User: The target is an N-acetyltransferase from Roseobacter: MSFRISRADVHEPDVATLLDRHFALMRAQSPPESCHVLPKDELSHPDITLYALREDDVLLAIGAIRDFGPWGEVKSMHTAKEARGRGAARALLDALIASAAAKGMQHLSLETGSGPEHMASRRLYASAGFADCPPFGNYTYDPLSHFMTRAI

The starting design is a 93-residue minibinder: LSKAQKKYLEKNPNFEVDAEFLFDIFQAFLRKGKSAKEFVDFLYYIQGLKSSEKQYEKALKDFEKLMKSNLSLEEARKKFFKIFLKIKAENAQ

Modelled complex:
Amino acid sequence: MSFRISRADVHEPDVATLLDRHFALMRAQSPPESCHVLPKDELSHPDITLYALREDDVLLAIGAIRDFGPWGEVKSMHTAKEARGRGAARALLDALIASAAAKGMQHLSLETGSGPEHMASRRLYASAGFADCPPFGNYTYDPLSHFMTRAI
Amino acid sequence: LSKAQKKYLEKNPNFEVDAEFLFDIFQAFLRKGKSAKEFVDFLYYIQGLKSSEKQYEKALKDFEKLMKSNLSLEEARKKFFKIFLKIKAENAQ
């Protein structure tokens, strides 16, 4: 059995369901002003590439990169609860990092939550070589936000 | 195409579109002077592939040959997808 990683479209039924779940979870965990999750119509933007990781046609993880030219932002990383502990999220993240490097990006940055419910995400990113950083782009300081970056 | 390769494509009709980013990563490895072993090990890792030593050594030889070739971009893409299809079809069995 192997993973199948592919470009994804927000309108694929399994992708749309997982994105809806991710969106709802992020909105429930943060006040509106602290919630930076992208709605599905924003994920269709030409600067954003969405990827899916599947095994036997079962969607295990999704993740996206927004292209800012010399750098990119990792967005919408979400793993199905059933797929946790299988290395799916890390394999997808490493594929995203390699894809960003292939596009000529010099670093990747991300925003995640600072609370305990996001600890697994922070550990995942740290294991992939991301380190804590100040807010970037149009982000400002927020005690509910945790920012990380890595060189490519 | 082998029987296994035809079966794989029937289950994965968008194979080449879905795998285009892997070709982009391969080209980046080539531009940076990475070895075929480095690319094959990375490919196996992100695809969750398991294989016999013989299958791995064949994949390594195929990518070594591709990396040393003087093919056009379009020819290299076609060769890349043929090699990758063989690997995926073998792993699916």
């Amino acid at each position: 059995m192997s993973f199948r990683i592919s470009r994804a479209d927000v309108h694929e039924p399994d992708v749309a369901t997982l994105l809806d779940r991710h969106f709802a979870l992020m909105r429930a965990q943060s006040p509106p002003e602290s919630c930076h999750v992208l709605p599905k119509d924003e994920l269709s933007h030409p600067d954003i590439t969405l990827y899916a990781l599947r095994e036997d046609d079962v969607l295990l993880a999704i993740g996206a990169i927004r292209d800012f030219g010399p750098w990119g932002e990792v967005k919408s990383m979400h793993t199905a609860k059933e797929a946790r502990g299988r290395g799916a999220a890390r394999a997808l993240l490493d594929a995203l990092i390699a894809s960003a490097a292939a596009k000529g990006m010099q670093h990747l940055s991300l925003e995640t939550g600072s609370g305990p419910e996001h600890m697994a995400s922070r550990r995942l990113y740290a294991s992939a070589g991301f380190a804590d950083c100040p807010p970037f782009g149009n982000y400002t300081y927020d005690p509910l936000s945790h920012f990380m970056t890595r060189a490519i | 195409l082998s029987k296994a390769q035809k079966k794989y494509l029937e289950k994965n009709p968008n194979f080449e579109v879905d795998a285009e980013f892997l070709f982009d990563i391969f080209q980046a490895f080539l531009r940076k002077g990475k070895s075929a072993k480095e690319f094959v090990d990375f490919l196996y890792y992100i695809q969750g592939l398991k294989s016999s030593e013989k299958q791995y050594e064949k994949a390594l030889k195929d990518f070594e040959k591709l990396m040393k070739s003087n093919l056009s971009l379009e020819e290299a893409r076609k060769k890349f997808f043929k090699i990758f299809l063989k690997i995926k079809a073998e792993n699916a069995q």

How does it sit on the target?

Reply: All structures and effects on binding here come from a model, with nothing measured. The binder's second and third helices lie against an alanine-rich target helix. Binder Ile25 touches target Ala98 and Ser99, Ala28 meets Ala102, Phe42 meets Asp94 and Ala98, and Ile46 meets Ala95. Binder Tyr45 hydrogen-bonds to Asp94, and Arg31 to the Ala102 backbone.

On the neighbouring strands, binder Phe21 rests on target Ile5 and Tyr51, while Asp18 forms a salt bridge with Arg4. Binder Gln47, Lys88 and Asn91 hydrogen-bond to the target's N-terminal stretch at Ser2 and Phe3.

User: The first step puts glutamate in place of binder Asp18, arginine in place of Tyr45 and glutamate in place of Lys82. What happens?

Reply: The result is a better predicted binder and becomes the current lead. Arg45 replaces tyrosine's hydrogen bond to target Asp94 with a salt bridge. Glu18 touches Arg4 but loses the salt bridge there, and position 82 has no lasting contact either way. Pairing a positive charge with Asp94 plausibly helps, but the pose also shifts, and no edit can be credited alone.

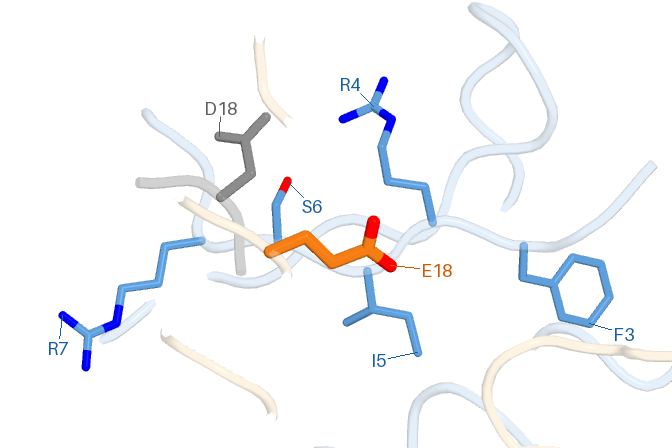
Glutamate in place of Asp18 near target Arg4 and Ser6, with the old side chain gray, the new one orange and target residues blue. Only one of the repeated predictions is pictured each time, with dashes for its possible hydrogen bonds; a bond that most other predictions lack is treated as absent in the text.

User: What about tryptophan in place of Phe21?

Reply: That is a poorer predicted binder. In the current lead, Phe21 lies against target Tyr51 and Ser99. Tryptophan also reaches Ile5 and Ala95 and hydrogen-bonds to Ser99. The added contacts don't explain the decline, though the larger rigid ring may be awkward to accommodate.

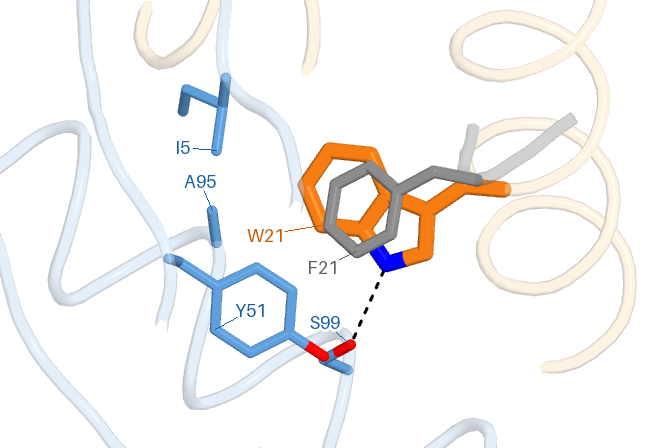
Tryptophan in place of Phe21, with target Ile5, Tyr51, Ala95 and Ser99.

User: And valine in place of Ile25, tryptophan in place of Ala28 and proline in place of Phe42?

Reply: Together they make a far poorer predicted binder, with no reliable placement on the target. The original residues cover target Ala95, Ala98, Ser99 and Ala102. Valine shortens one side chain, tryptophan may crowd Ala102, and proline tends to disrupt helices, so any of them could contribute.

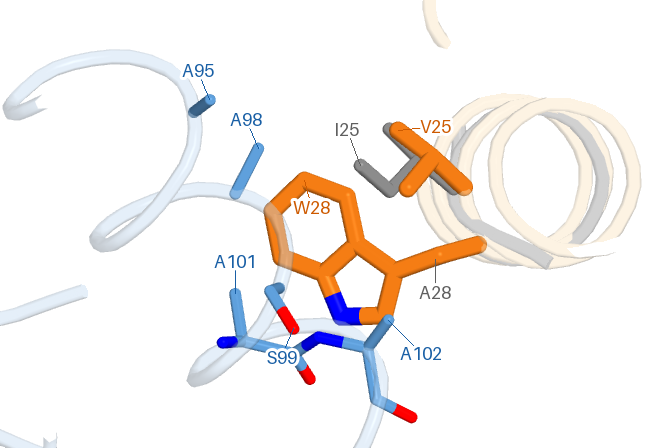
Valine in place of Ile25 and tryptophan in place of Ala28, overlaid on the earlier pose near target Ala98, Ser99 and Ala102.

User: How does tyrosine in place of Asn91 fare?

Reply: It is a comparable predicted binder, and the current lead stays. Asn91, in the fifth helix, only grazes target Met1 and Ser2. Tyrosine lies more fully against them, but covering a probably flexible chain end seems to add little.

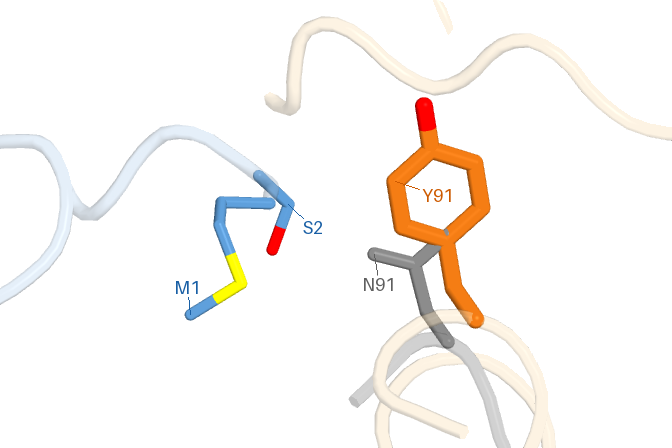
Tyrosine in place of Asn91 beside target Met1 and Ser2.

User: What of isoleucine in place of Arg31, with serine in place of Gln47?

Reply: The pair gives a poorer predicted binder. Isoleucine's side chain cannot donate a hydrogen bond, and the link to the target's Ala102 backbone disappears. Ser47 keeps its backbone bond to Phe3, and binder Leu49 now touches Ser2. The lost bond is a plausible cause, although serine may share the blame.

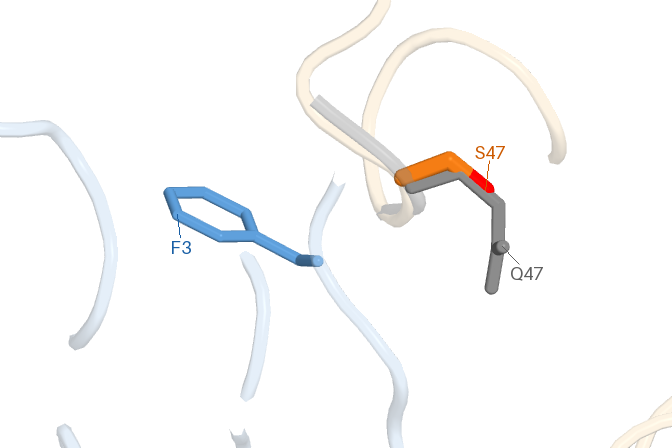
Serine in place of Gln47 beside target Phe3.

User: What does valine in place of Ile25 do alone?

Reply: It yields a far poorer predicted binder. Isoleucine spans target Ala98 and Ser99, whereas valine, a carbon smaller, reaches only Ala98. Binder Phe21 also loses touch with Tyr51. Such small target residues probably need the binder's side chain to fill the space between the helices.

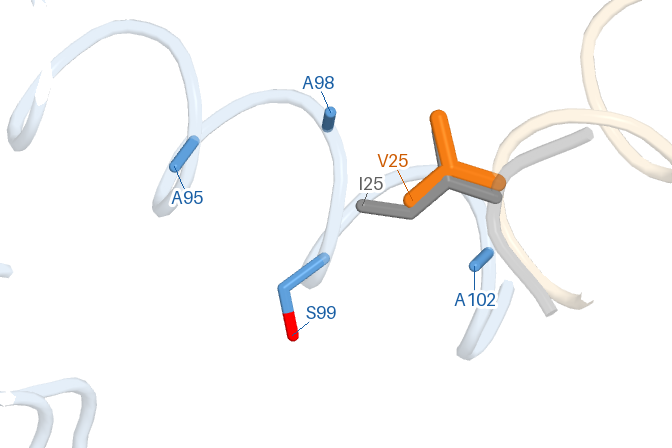
Valine in place of Ile25, facing target Ala98 and Ser99.

User: Next is glutamine in place of Asn14, with tryptophan in place of Ile46.

Reply: This is a much poorer predicted binder, and its position on the target is uncertain. Asn14, in a loop, only brushes target Arg4, while Ile46 nestles against Ile5, Asp94 and Ala95. Tryptophan may be too large for that space, though its effect isn't isolated.

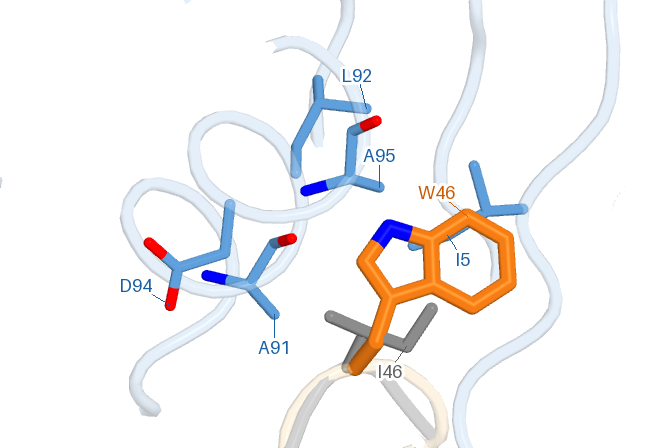
Tryptophan in place of Ile46, superimposed on the earlier pose near target Ile5, Asp94 and Ala95.

User: And phenylalanine in place of Asn14, with tryptophan in place of Phe21?

Reply: That variant is a far poorer predicted binder. Phe14 loses the faint contact with target Arg4. Trp21 again hydrogen-bonds to Ser99 and touches Ile5 and Tyr51, while binder Lys32 meets Ile152. The drop exceeds that for tryptophan alone, suggesting that Phe14 adds a cost, perhaps by exposing a hydrophobic ring.

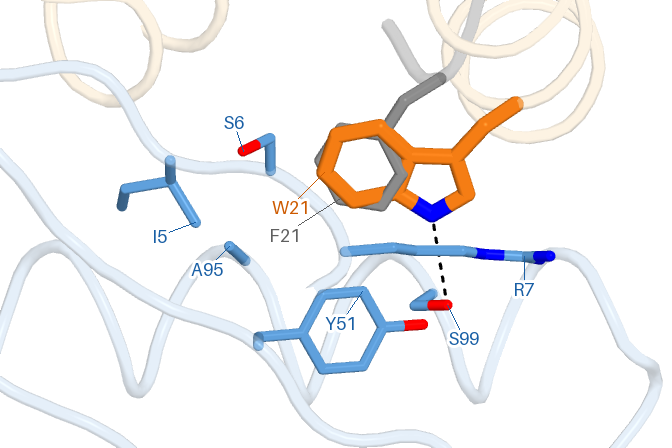
Tryptophan in place of Phe21 among target Ile5, Tyr51 and Ser99.

User: What follows from glutamate in place of Gln47?

Reply: It is a poorer predicted binder. The backbone hydrogen bond to target Phe3 persists, and binder Glu18 even gains a salt bridge with Arg4, so the contacts don't account for it. A negative charge may be unwelcome near Phe3.

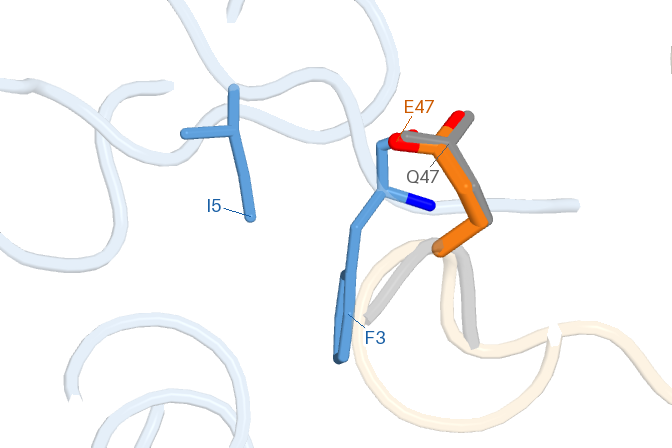
Glutamate in place of Gln47 near target Phe3 and Ile5.

User: How about glutamate in place of Asn14, valine in place of Ile25 and tyrosine in place of Ile46?

Reply: The combination is a far poorer predicted binder, for which no dependable pose emerges. Valine at 25 is already costly alone. Tyrosine may also crowd the space by target Ile5 and Ala95, but neither its effect nor that of Glu14 near Arg4 can be separated out.

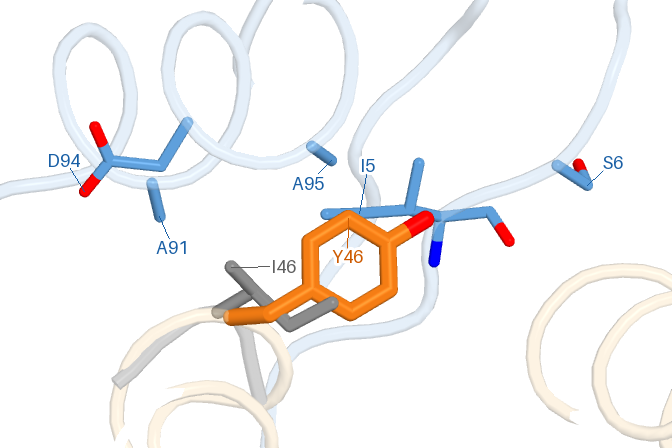
Tyrosine in place of Ile46, laid over the earlier pose near target Ile5, Asp94 and Ala95.

User: What about glutamate in place of Val17?

Reply: This is a better predicted binder and becomes the current lead. Val17, in the second helix, has no lasting target contact, while glutamate just reaches target Arg7. No salt bridge appears, so the gain may reflect looser charge attraction, or glutamate's greater ease in a helix.

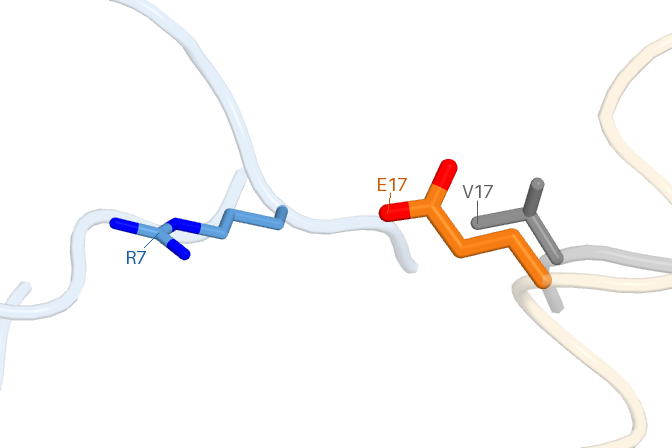
Glutamate in place of Val17 near target Arg7.

User: With Glu17 present, how does valine in place of Ile25 do?

Reply: It is again a far poorer predicted binder. Valine keeps target Ala98 but loses Ser99, and binder Phe42 comes away from Ala95. A new hydrogen bond from binder Lys32 to the Ile152 backbone evidently doesn't compensate for looser central packing.

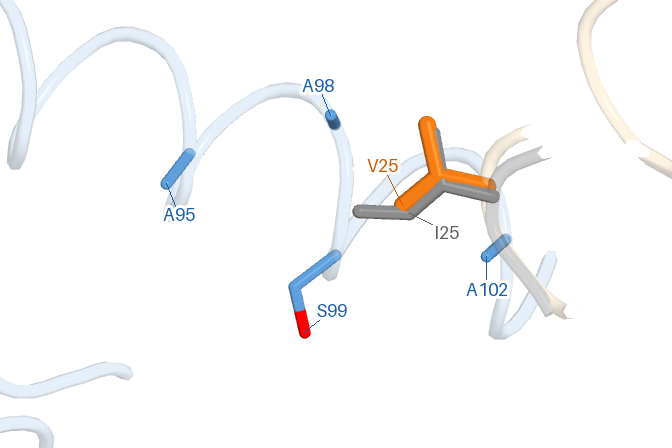
Valine in place of Ile25 opposite target Ala95, Ala98 and Ser99.

User: And aspartate in place of Glu18, with leucine in place of Ile25?

Reply: That is an equivalent predicted binder, so the current lead stands. Leucine, as large as isoleucine, reaches both target Ala98 and Ser99, which suggests that size matters here. Asp18 trades a hydrogen bond to the Ile5 backbone for a salt bridge with Arg4. Binder Lys32 bonds to Ile152, while Phe21 and Ile46 lose some packing, so gains and losses may cancel.

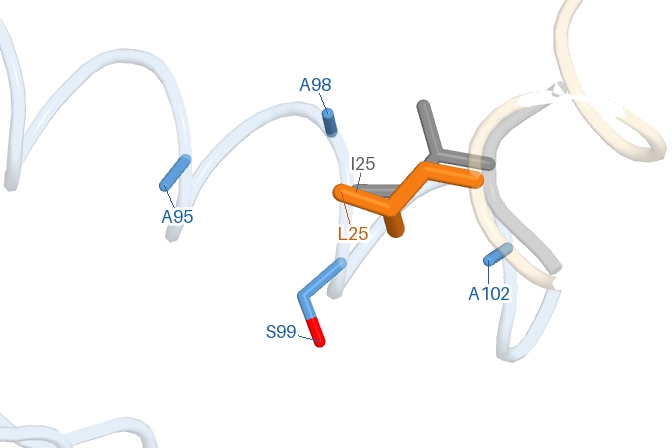
Leucine in place of Ile25 against target Ala98 and Ser99.

User: What happens with arginine in place of Phe21?

Reply: It comes out as a similar predicted binder and isn't kept. Arginine still lies against target Tyr51, giving up Ala95 and Ser99 while hydrogen-bonding to the Ile5 backbone. Binder Phe42 and Ile46 lose some contact too. Its flexible chain may adapt to this site more easily than tryptophan's broad ring.

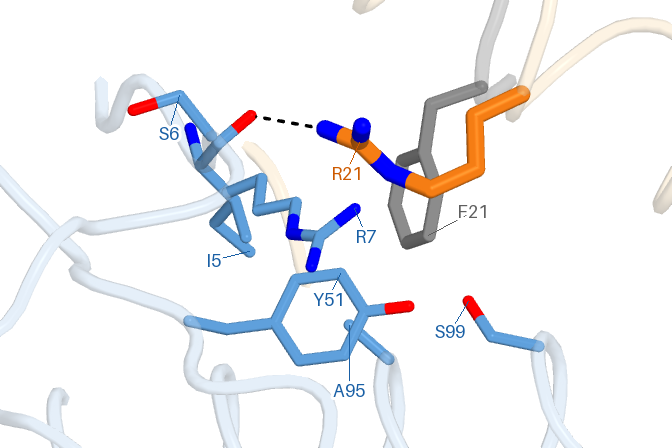
Arginine in place of Phe21 near target Ile5 and Tyr51.

User: What of leucine in place of Phe42, with methionine in place of Gln47?

Reply: They produce a better predicted binder, which becomes the current lead. Leu42 rests on target Asp94, where phenylalanine touched Ala95 and Ala98. Met47 preserves the backbone bond to Phe3. Binder Phe21 now meets Ile5, Leu49 meets Ser2, and Asn91 bonds backbone to backbone with Met1, while Ile46 loses Ile5 and Asp94. The binder may settle more snugly along the target's N-terminal stretch, but neither edit is tested alone.

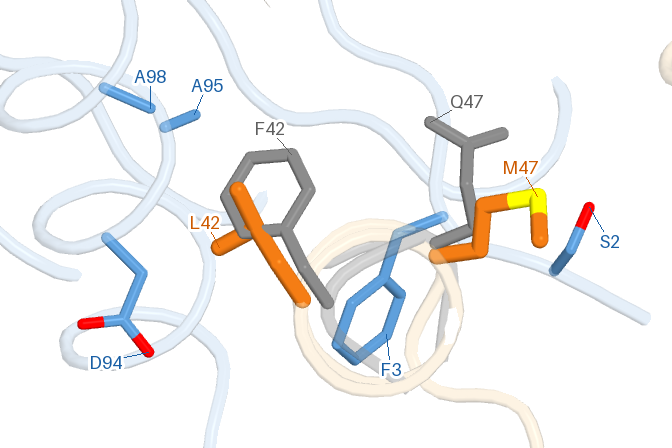
Leucine in place of Phe42 and methionine in place of Gln47, with target Phe3, Asp94, Ala95 and Ala98.

User: And tyrosine in place of Glu17?

Reply: It is a poorer predicted binder. The light contact with target Arg7 vanishes along with the negative charge. Neither valine nor tyrosine matches glutamate here, consistent with a benefit from placing an acid near that arginine.

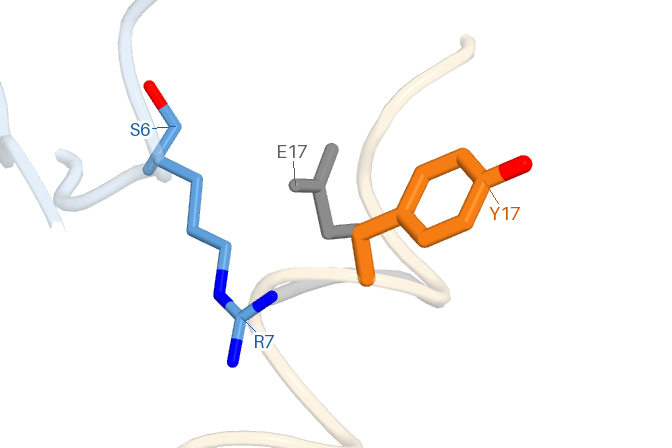
Tyrosine in place of Glu17 near target Ser6 and Arg7.

User: How about asparagine in place of Asp62?

Reply: That leaves an equally good predicted binder, and the current lead is retained. Neither residue engages the target from this spot in the fourth helix, which probably explains why removing the charge matters little.

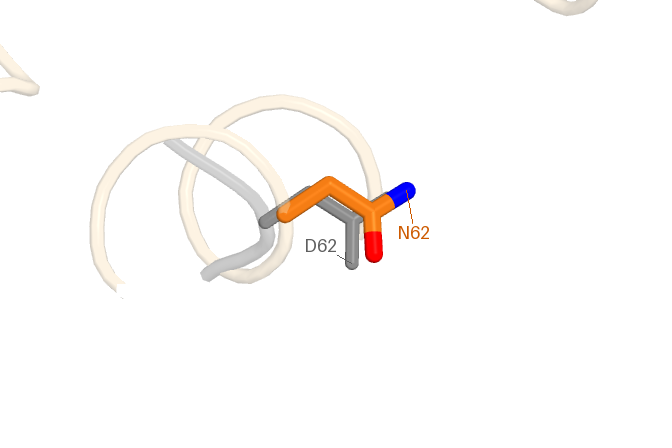
Asparagine in place of Asp62, with no target residue close enough to show.

User: What about leucine in place of Ile25, glycine in place of Lys32 and phenylalanine in place of Ile46?

Reply: This is a far poorer predicted binder that cannot be placed with confidence. Leu25 is tolerated in an earlier step, so suspicion falls on the others. Glycine may weaken the second helix where Lys32 skims target Ala101 and Ile152, and phenylalanine may crowd Ala95.

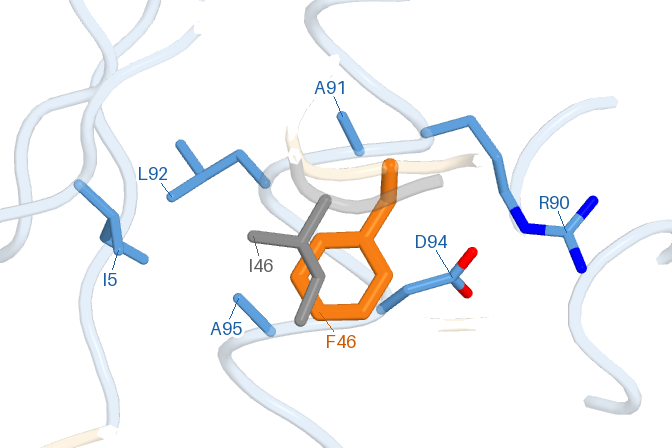
Phenylalanine in place of Ile46, overlaid on the earlier pose near target Ile5, Asp94 and Ala95.

User: Which design is best overall?

Reply: It is the one carrying Glu17, Glu18, Leu42, Arg45, Met47 and Glu82: LSKAQKKYLEKNPNFEEEAEFLFDIFQAFLRKGKSAKEFVDLLYRIMGLKSSEKQYEKALKDFEKLMKSNLSLEEARKKFFEIFLKIKAENAQ

It is a far better predicted binder than the start, with a confidently modelled interface.

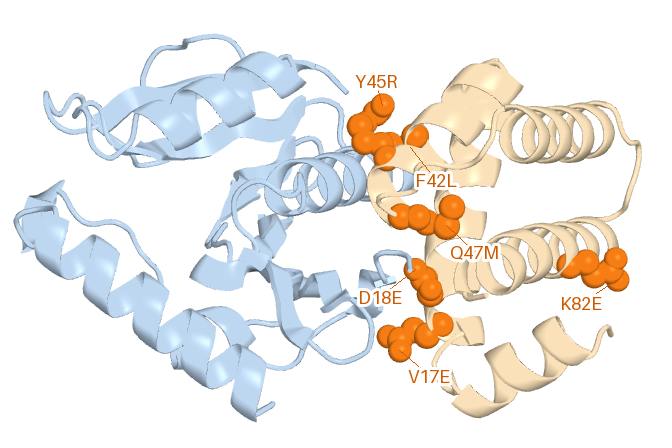
The final complex, with the target pale blue, the binder pale orange and side chains that differ from the start as orange spheres.

User: So what does this target want from a binder?

Reply: The predictions favor closely fitted hydrophobic side chains against its alanine-rich helix. Binder position 25 needs isoleucine, or possibly leucine, to span target Ala98 and Ser99. Ala28 faces Ala102, Ile46 faces Ala95, and Leu42 touches Asp94. Phenylalanine at 21 covers target Ile5, Tyr51, Ala95 and Ser99, with arginine a comparable alternative.

Around that core, they favor glutamate at 17 near target Arg7. The best design also has an acid at 18 by Arg4, Arg45 paired with Asp94 despite the like charge of nearby Arg90, and Arg31 bonded to the Ala102 backbone. Binder Met47, Lys88 and Asn91 hydrogen-bond to the target's N-terminal stretch, with Leu49 alongside.

They disfavor valine at 25, tryptophan at 21, tyrosine at 17 and glutamate at 47. Aromatic rings at 28 or 46, and proline or glycine in the contacting helices, are also suspect, though they appear only alongside other edits.